# Changing an antibody Fv against a Facklamia SLAP domain-containing protein

The target is a SLAP domain-containing protein from Facklamia, possibly a single domain of it: MALQLVSKRLNIKEPNDPAASFVIERLLVPDAIEQISFAFIPYQEAYVIDSFIVYDSNYNVRVDIQNICGSRKIILSRDKLASSTGTRVGPIPAGEWIVVFKLALPKPNWEWLIEYEVQAQPLITSQMSQ

The starting binder is an antibody Fv: VH: DVQLQESGPSLVKPSQTLSLTCSVTGDSKTSESMSWIRKFPGNRLEYMGYVEEEDETYYNPSLKSRISITRDTSKNQYYLDLNSVTTEDTATYYCANANQQYWGQGTLVTVSA VL: DIVLTQSPATLSVTPGNSVSLSCRASQSIWFHLHWYQQKSHESPRLLIKFAELKVSGIPSRFSGSGSGTDFTLSINSVETEDFGMYFCQQFFSNPQTFGGGTKLEIK

This is the structural model for those sequences.
């Protein structure tokens, strides 16, 4: 059964300062996780995130994907076969992860409204052994 | 909370090997990676290197042939060896975890004849 | 190596006033910058990570901003406990490097 870590609307709009083109958020990841999925569901089709980068609690880059647009789901798993392209397979450490969106704005004063969901799948073995 | 503590000699003679230990206590969920950083007289900080899971290492090229960073996971200890020291290696040595939120208290090592 | 230039080297301030400390990188490091405080005889204390994220337990008077090459640590209404050294650190590329520091001292 999946755990909902984040469910919110991102209001991505042109920053007042061009140097402030990054949105940086915390993500708290619990213990004993098999995989994490990141989902983007736009209210409108005309959005682009230049880069989506995820750092785990040890600051290893686990997701580095360019030019996200449209409906997108990205899976980071301990299992290589379940993992999306642009992810680094491996253990999923608990703790504070850092999620970064590098924004690409096609026009001045443009905004994007995107449903952003992060879900975690617990380890089945860890659930049984606990 | 995680606590880090450096230990080792405070005085080392030139040409010897400086050997330090970083001991980790407390909640072990923060990281299995450890960095070594030193602070010279005059407040200059230098990143020396790290060891991470599966004994992967990185060493600052400025130290490349002289440095070795290792670990013993059964003891929760991390080790720094710096060979062929000179007086220029006099500094306060710190260990810090991967996200550098936790630092040891630092240990001053003086290299002097 | 990426060089971080901190300015000013020394900043004298009367408690209650606000200050800004600068860190400039020799090339773009995006947001890969940490800010530390170090008081005499203490270990570095991480204040701000990823250029702008305040570490848990750090007073609200501290804030970080900037990206690319120009970064700022701001301290609103400096308190007597804030005096000491401040360092920036980049973790964009190895070797990680530190700035030369800014000493914040009482005016």
């Amino acid at each position: 059964m999946a755990l909902q870590l984040v469910s919110k609307r991102l209001n991505i709009k042109e920053p007042n300062d061009p140097a402030a083109s990054f949105v940086i958020e915390r993500l708290l990841v619990p213990d004993a996780i098999e995989q994490i999925s990141f989902a983007f569901i736009p209210y409108q089709e005309a959005y682009v995130i230049d880069s989506f980068i995820v750092y785990d609690s040890n600051y290893n880059v686990r997701v580095d994907i360019q030019n996200i647009c449209g409906s997108r789901k990205i899976i980071l798993s301990r299992d290589k076969l379940a993992s999306s392209t642009g992810t680094r397979v491996g253990p999923i450490p608990a703790g504070e992860w850092i999620v970064v969106f590098k924004l690409a704005l096609p026009k001045p004063n443009w905004e994007w409204l995107i449903e952003y969901e992060v879900q975690a799948q617990p380890l089945i073995t860890s659930q049984m052994s606990q | 909370d995680v606590q880090l503590q450096e230990s080792g000699p405070s005085l080392v003679k030139p040409s010897q090997t400086l050997s330090l230990t970083c001991s980790v206590t407390g909640d072990s969920k923060t990281s299995e990676s450890m960095s070594w950083i030193r602070k010279f007289p005059g407040n200059r900080l230098e990143y020396m290197g790290y060891v991470e899971e599966e004994d992967e290492t990185y060493y600052n090229p400025s130290l490349k042939s002289r440095i070795s960073i290792t670990r013993d996971t059964s003891k929760n200890q991390y080790y720094l060896d710096l060979n062929s020291v000179t007086t220029e290696d006099t500094a306060t040595y710190y260990c810090a975890n991967a996200n550098q939120q936790y630092w040891g208290q630092g240990t001053l090592v003086t290299v002097s004849a | 190596d990426i060089v971080l230039t901190q300015s000013p080297a020394t900043l004298s301030v009367t408690p209650g006033n606000s200050v800004s400390l600068s860190c400039r990188a020799s090339q773009s490091i995006w947001f890969h910058l940490h800010w530390y405080q170090q008081k005499s005889h203490e270990s570095p204390r991480l204040l701000i990570k990823f250029a702008e994220l305040k570490v848990s337990g750090i007073p609200s008077r501290f804030s970080g901003s900037g990206s690319g090459t120009d970064f700022t640590l701001s301290i609103n209404s400096v308190e007597t406990e804030d005096f000491g050294m401040y360092f920036c650190q980049q973790f964009f590329s190895n070797p990680q490097t530190f700035g030369g520091g800014t000493k914040l001292e009482i005016k």

Binder residues carry the prefix HC (heavy chain) or LC (light chain), and residues without one belong to the target. Numbering is sequential along each chain and follows no antibody scheme.

The site includes a strand surface bearing the hydrophobic Phe22, Ile24, Ile53, Tyr55, Tyr59, Ile98 and Val100, along with the charged Arg26, Glu96 and Lys102. The light chain covers this surface, while CDR-H3 meets Asn58 and Tyr59. Every structure and binding effect described here is computed, not measured.

## Step 1: LC Phe31Ile

In CDR-L1, LC Phe31 rests against the target's Phe22, Ile24, Tyr55 and Val100. Carrying LC Phe31Ile, the binder is predicted to bind far worse than the starting design, which remains the working design. No reliable pose emerges. Isoleucine is hydrophobic too, but probably cannot span this patch as a flat ring does.

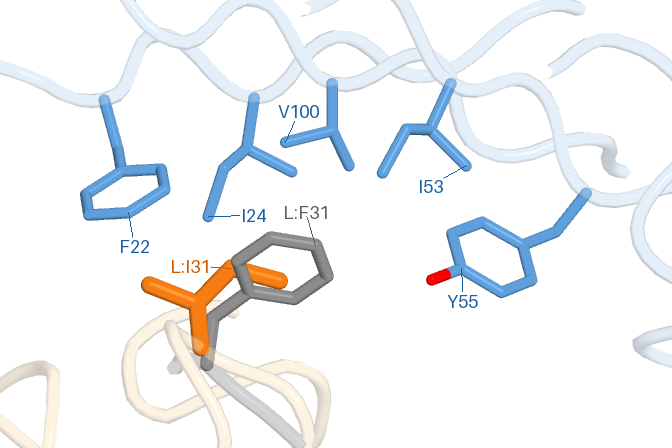
LC Phe31Ile with Phe22, Ile24, Ile53, Tyr55 and Val100, showing the old side chain in gray, the new one in orange and target residues in blue. Only one of the repeated predictions is pictured each time, with dashes for its possible hydrogen bonds; the description keeps to bonds found in a majority of the models.

## Step 2: HC Ala98Gln

HC Ala98, in CDR-H3, touches the target's Asn58. With HC Ala98Gln in place, the binder is expected to bind about as before, and the change is not kept. Glutamine hydrogen-bonds to Asn60 and the Asn58 backbone, while HC Asn99 and LC Lys49 also gain bonds. Such bonds may do little more than replace those made with water.

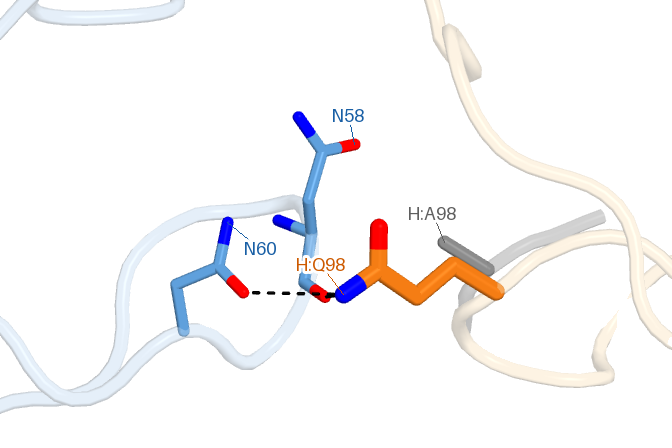
HC Ala98Gln with target Asn58 and Asn60.

## Step 3: HC Ser33Asp/LC Lys54Thr

HC Ser33, in CDR-H1, has no stable target contact, and LC Lys54, in CDR-L2, bonds to Arg26 through its backbone. Benchmarked against the working design, the variant ranks about equally for predicted binding and is set aside. LC Thr54 keeps the backbone bond and adds another hydrogen bond to Arg26, while HC Asp33 only grazes Asn60. These additions seem too small to matter here.

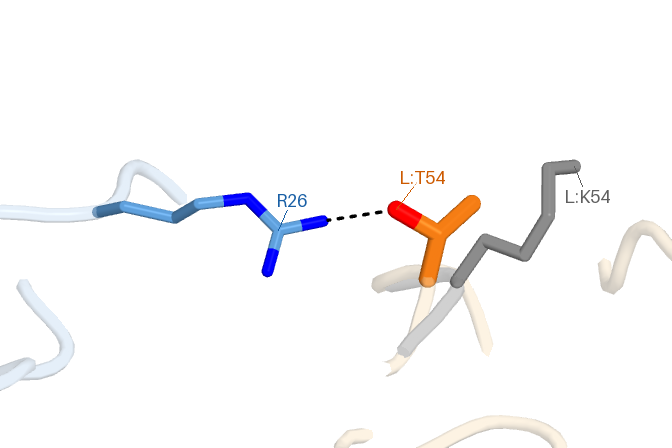
LC Lys54Thr with target Arg26.

## Step 4: LC Phe50Leu

LC Phe50, in CDR-L2, lies against the target's Ile24, Tyr55, Tyr59 and Ile98. For LC Phe50Leu, the computed verdict is a large loss, so phenylalanine stays. The variant finds no dependable pose. Leucine likely fills less of the space and offers no aromatic ring to the two tyrosines.

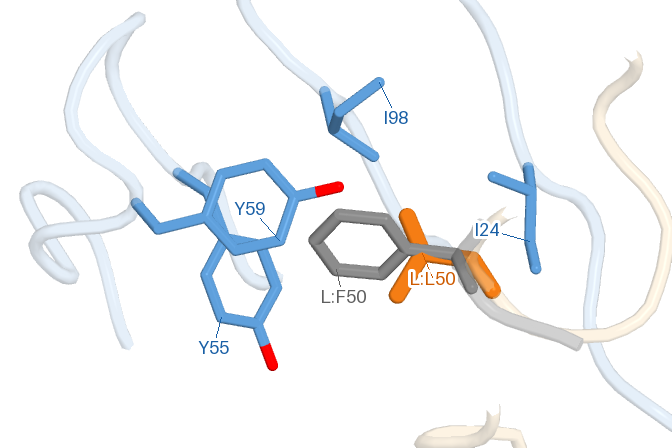
LC Phe50Leu with target Ile24, Tyr55, Tyr59 and Ile98.

## Step 5: HC Glu32Asn/HC Glu52Lys/HC Ala98Lys/LC His32Arg

HC Glu32 (CDR-H1) has no lasting contact, HC Glu52 (CDR-H2) brushes Asn60, and HC Ala98 touches Asn58. LC His32 (CDR-L1) sits against Tyr55 and hydrogen-bonds to it. Together, the four changes raise predicted affinity, and this variant becomes the working design.

LC Arg32 keeps the bond to Tyr55, HC Lys98 skims Asn58 and Asn60, and HC Asn32 and HC Lys52 make no stable contact. LC Phe31 now also reaches Ile53. Closer packing or the more positive charge may help, but no single change can be credited.

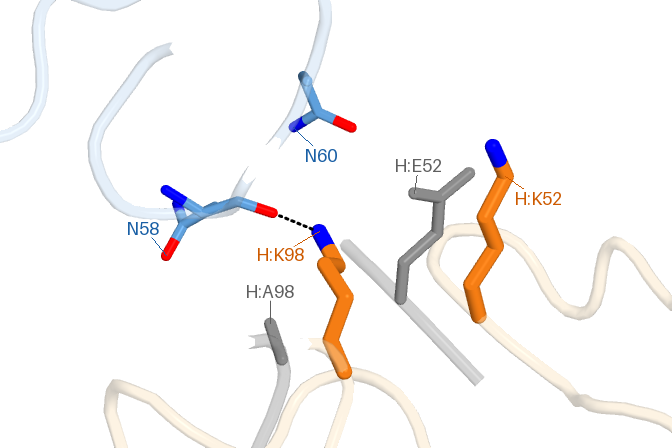
HC Ala98Lys and HC Glu52Lys with target Asn58 and Asn60.

## Step 6: LC Trp30Lys/LC Glu52Ile

LC Trp30, in CDR-L1, covers the target's Phe22, Ile53 and Lys102, and LC Glu52, in CDR-L2, leans on Ile24. Carrying both changes, the binder is severely impaired in modelled binding, and neither is kept. LC Ile52 still meets Ile24, but LC Lys30 retains only Phe22. Losing the broad indole ring is a plausible cause, though the pair does not separate the two effects.

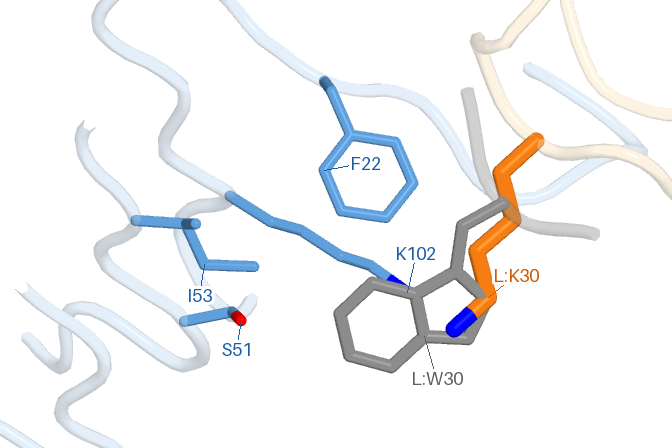
LC Trp30Lys with target Phe22, Ser51, Ile53 and Lys102.

## Step 7: LC Glu52Phe

This change replaces LC Glu52, which contacts the target's Ile24, on its own. The variant is predicted to bind much more loosely, so glutamate stays. No convincing pose remains to explain why. The ring may crowd the interface, or the charge may be useful; a hydrophobic neighbor does not always call for a hydrophobic partner.

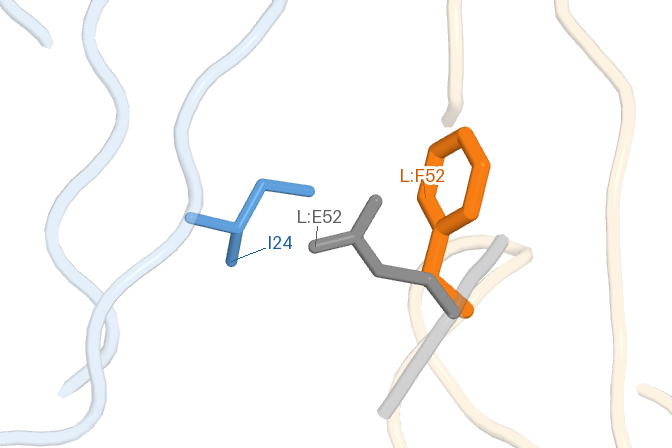
LC Glu52Phe with target Ile24.

## Step 8: LC Trp30Leu

Here LC Trp30, with its contacts to Phe22, Ile53 and Lys102, gives way to a smaller hydrophobic residue. Against the working design, the variant ranks lower for predicted binding and is dropped. Leucine reaches only Phe22, and the framework residue LC Ser67 stops resting on that same ring. As with lysine, reduced coverage is the likely cost.

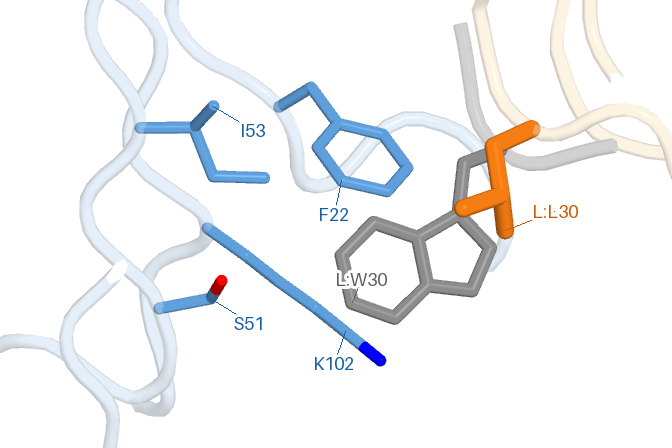
LC Trp30Leu with target Phe22, Ser51, Ile53 and Lys102.

## Step 9: HC Ser33Asp/LC Lys54Thr

The pair from step 3 now meets the background from step 5. HC Ser33 still lacks a stable contact, and LC Lys54 has its backbone bond to Arg26. The computed verdict is a gain, and both changes join the working design.

HC Asp33 now lies against Asn58 and hydrogen-bonds to Asn60, while LC Thr54 again adds a bond to Arg26. HC Lys52 also bonds to Asn60 and LC Phe91 meets Tyr55, although LC Lys49 comes close to the similarly charged Arg26. Perhaps aspartate settles more easily with the glutamates at HC 32 and HC 52 gone. A neutral pair can be worth retesting once its surroundings change.

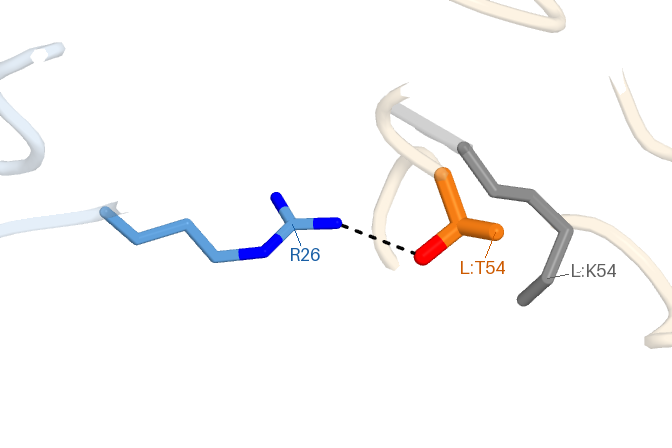
LC Lys54Thr with target Arg26.

## Step 10: LC Trp30Asp/LC Phe50Glu

LC Trp30 spans the target's Phe22, Ile53 and Lys102, and LC Phe50 contacts Ile24, Tyr55, Tyr59 and Ile98. Replacing both with acids sharply lowers predicted affinity, and the pair is discarded. There is no reliable pose. Carboxylates are costly to strip of water, which probably makes them poor partners for this largely nonpolar surface.

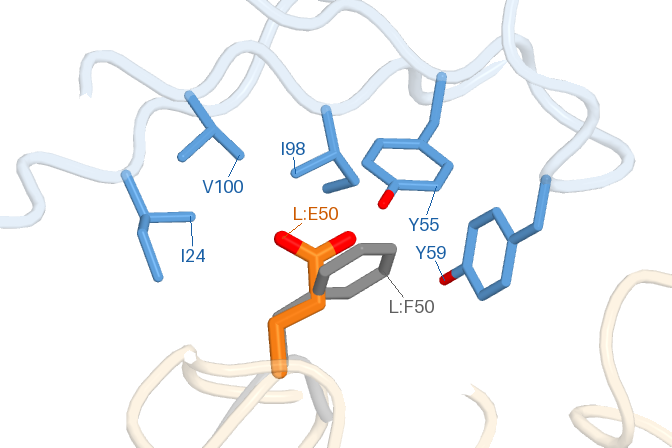
LC Phe50Glu, laid onto the earlier design's pose, with target Ile24, Tyr55, Tyr59, Ile98 and Val100.

## Step 11: HC Asp33Val/HC Glu56Ala/LC Arg32Met/LC Phe50Val

HC Asp33 engages Asn58 and Asn60, and HC Glu56 (CDR-H2) grazes Arg88. LC Arg32 bonds to Tyr55, and LC Phe50 sits among Ile24, Tyr55, Tyr59 and Ile98. Carrying all four changes, the binder fares far worse in predicted binding, so none is retained. No trustworthy pose is found. Given step 4, losing LC Phe50 might suffice, but the polar groups removed could matter too.

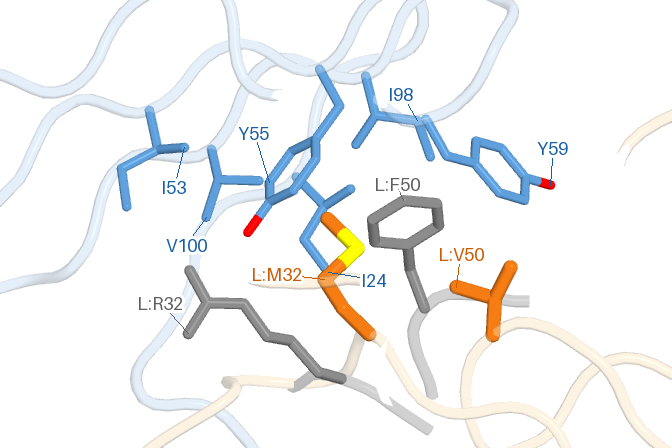
LC Phe50Val and LC Arg32Met with target Ile24, Ile53, Tyr55, Tyr59, Ile98 and Val100.

## Step 12: HC Glu56Ile/LC Phe31Asp

HC Glu56 lightly contacts Arg88, while LC Phe31 nestles among Phe22, Ile24, Ile53, Tyr55 and Val100. With both changed, the binder is expected to hold the target far more loosely, and the working design stands. The pose is uncertain. Placing a charge where the ring was seems the likelier cause, consistent with step 1, though HC Glu56Ile is not tested alone.

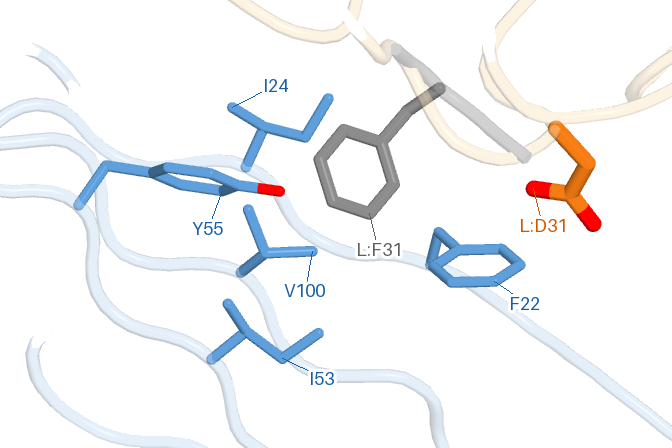
LC Phe31Asp with target Phe22, Ile24, Ile53, Tyr55 and Val100.

## Step 13: HC Lys98Gly/HC Asn99Ser/LC Lys49Tyr/LC Leu53Trp

In CDR-H3, HC Lys98 bonds to Asn60, and HC Asn99 bonds to the Ser57 backbone while touching Asn58 and Tyr59. Framework LC Lys49, near Arg26, forms a salt bridge with Glu96 and a hydrogen bond to Tyr59. LC Leu53, in CDR-L2, contacts Ile24, Arg26 and Ile98.

Benchmarked against the working design, the variant ranks far lower for predicted binding and is not kept. It has no dependable pose. Lost polar bonds and added bulk could both contribute.

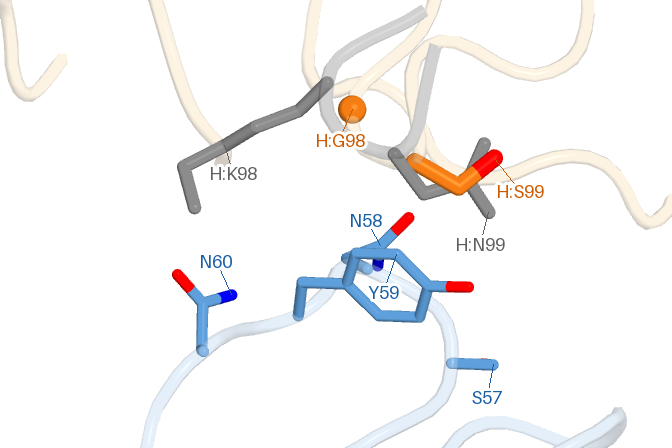
HC Asn99Ser and HC Lys98Gly, laid onto the earlier design's pose, with target Ser57, Asn58, Tyr59 and Asn60.

## Step 14: LC Leu53Tyr

Now only LC Leu53 changes, at its place against the target's Ile24, Arg26 and Ile98. The computed verdict is a large loss, and leucine stays. Without a credible pose the reason is uncertain, but the space may be too tight for a ring, which would also fit the tryptophan in step 13.

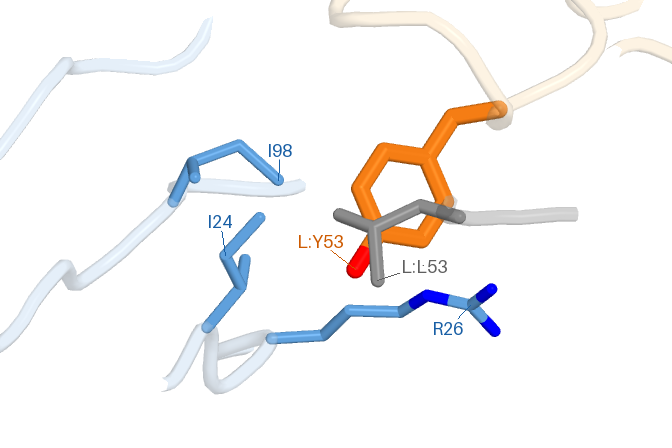
LC Leu53Tyr with target Ile24, Arg26 and Ile98.

## Step 15: LC Phe91Ala

LC Phe91, in CDR-L3, rests on the target's Tyr55. Trimming it to alanine greatly lowers predicted affinity, so the ring is retained. No reliable pose results. Besides covering Tyr55, the ring may brace the neighboring binder loops.

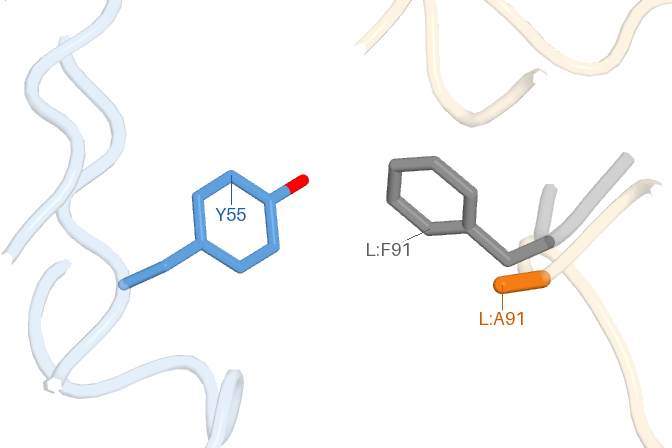
LC Phe91Ala with target Tyr55.

## Step 16: LC Phe92Gly

LC Phe92, also in CDR-L3, makes no stable target contact. Carrying LC Phe92Gly, the binder is improved in predicted binding and becomes the working design. Glycine makes no stable contact either, so contacts do not explain the gain. It may let the loop adopt a more suitable shape.

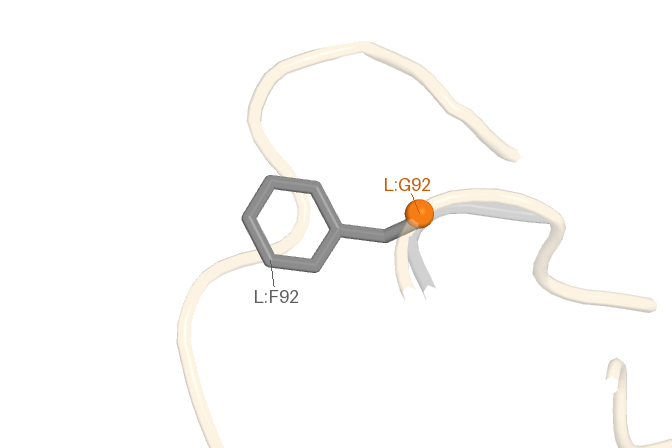
LC Phe92Gly, with no target residue close enough to be drawn.

## The resulting design

The best design combines HC Glu32Asn/Ser33Asp/Glu52Lys/Ala98Lys with LC His32Arg/Lys54Thr/Phe92Gly. It is predicted to bind far better than the start, with a confidently modelled interface.

Its sequence is: VH: DVQLQESGPSLVKPSQTLSLTCSVTGDSKTSNDMSWIRKFPGNRLEYMGYVKEEDETYYNPSLKSRISITRDTSKNQYYLDLNSVTTEDTATYYCANKNQQYWGQGTLVTVSA VL: DIVLTQSPATLSVTPGNSVSLSCRASQSIWFRLHWYQQKSHESPRLLIKFAELTVSGIPSRFSGSGSGTDFTLSINSVETEDFGMYFCQQFGSNPQTFGGGTKLEIK

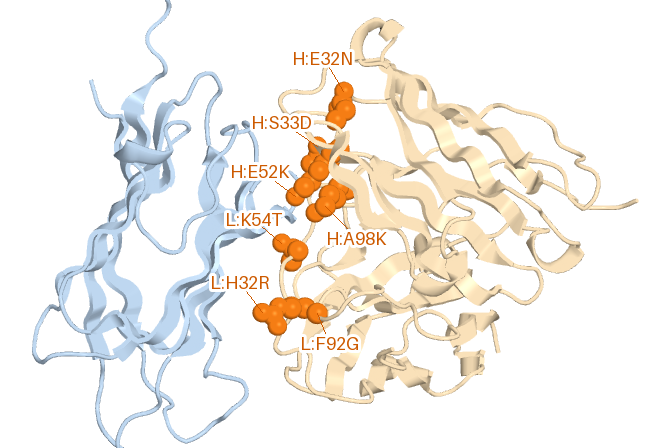
The whole final complex, with the target in pale blue, the binder in pale orange and side chains that differ from the start as orange spheres.

## What this target wants from a binder

The predictions favor aromatic cover over the target's hydrophobic strands: LC Trp30 on Phe22 and Ile53, LC Phe31 between Phe22 and Tyr55, LC Phe50 among Ile24, Tyr55, Tyr59 and Ile98, and LC Phe91 on Tyr55. Beside these, they prefer LC Glu52 and LC Leu53 to the rings tried, and glycine to phenylalanine at LC 92.

Around that core, the favored design uses polar side chains. HC Ser31, HC Asp33, HC Lys52, HC Lys98 and HC Asn99 hydrogen-bond to the target's Ser57 to Asn60 stretch. LC Arg32 bonds to Tyr55 and LC Thr54 to Arg26, while LC Lys49 pairs with Glu96 and HC Glu56 with Arg88. None of these residues has its contribution isolated.

The predictions argue against shrinking the contacting aromatics, replacing them with charges, adding rings at LC 52 or LC 53, or assuming that an extra hydrogen bond will tighten binding.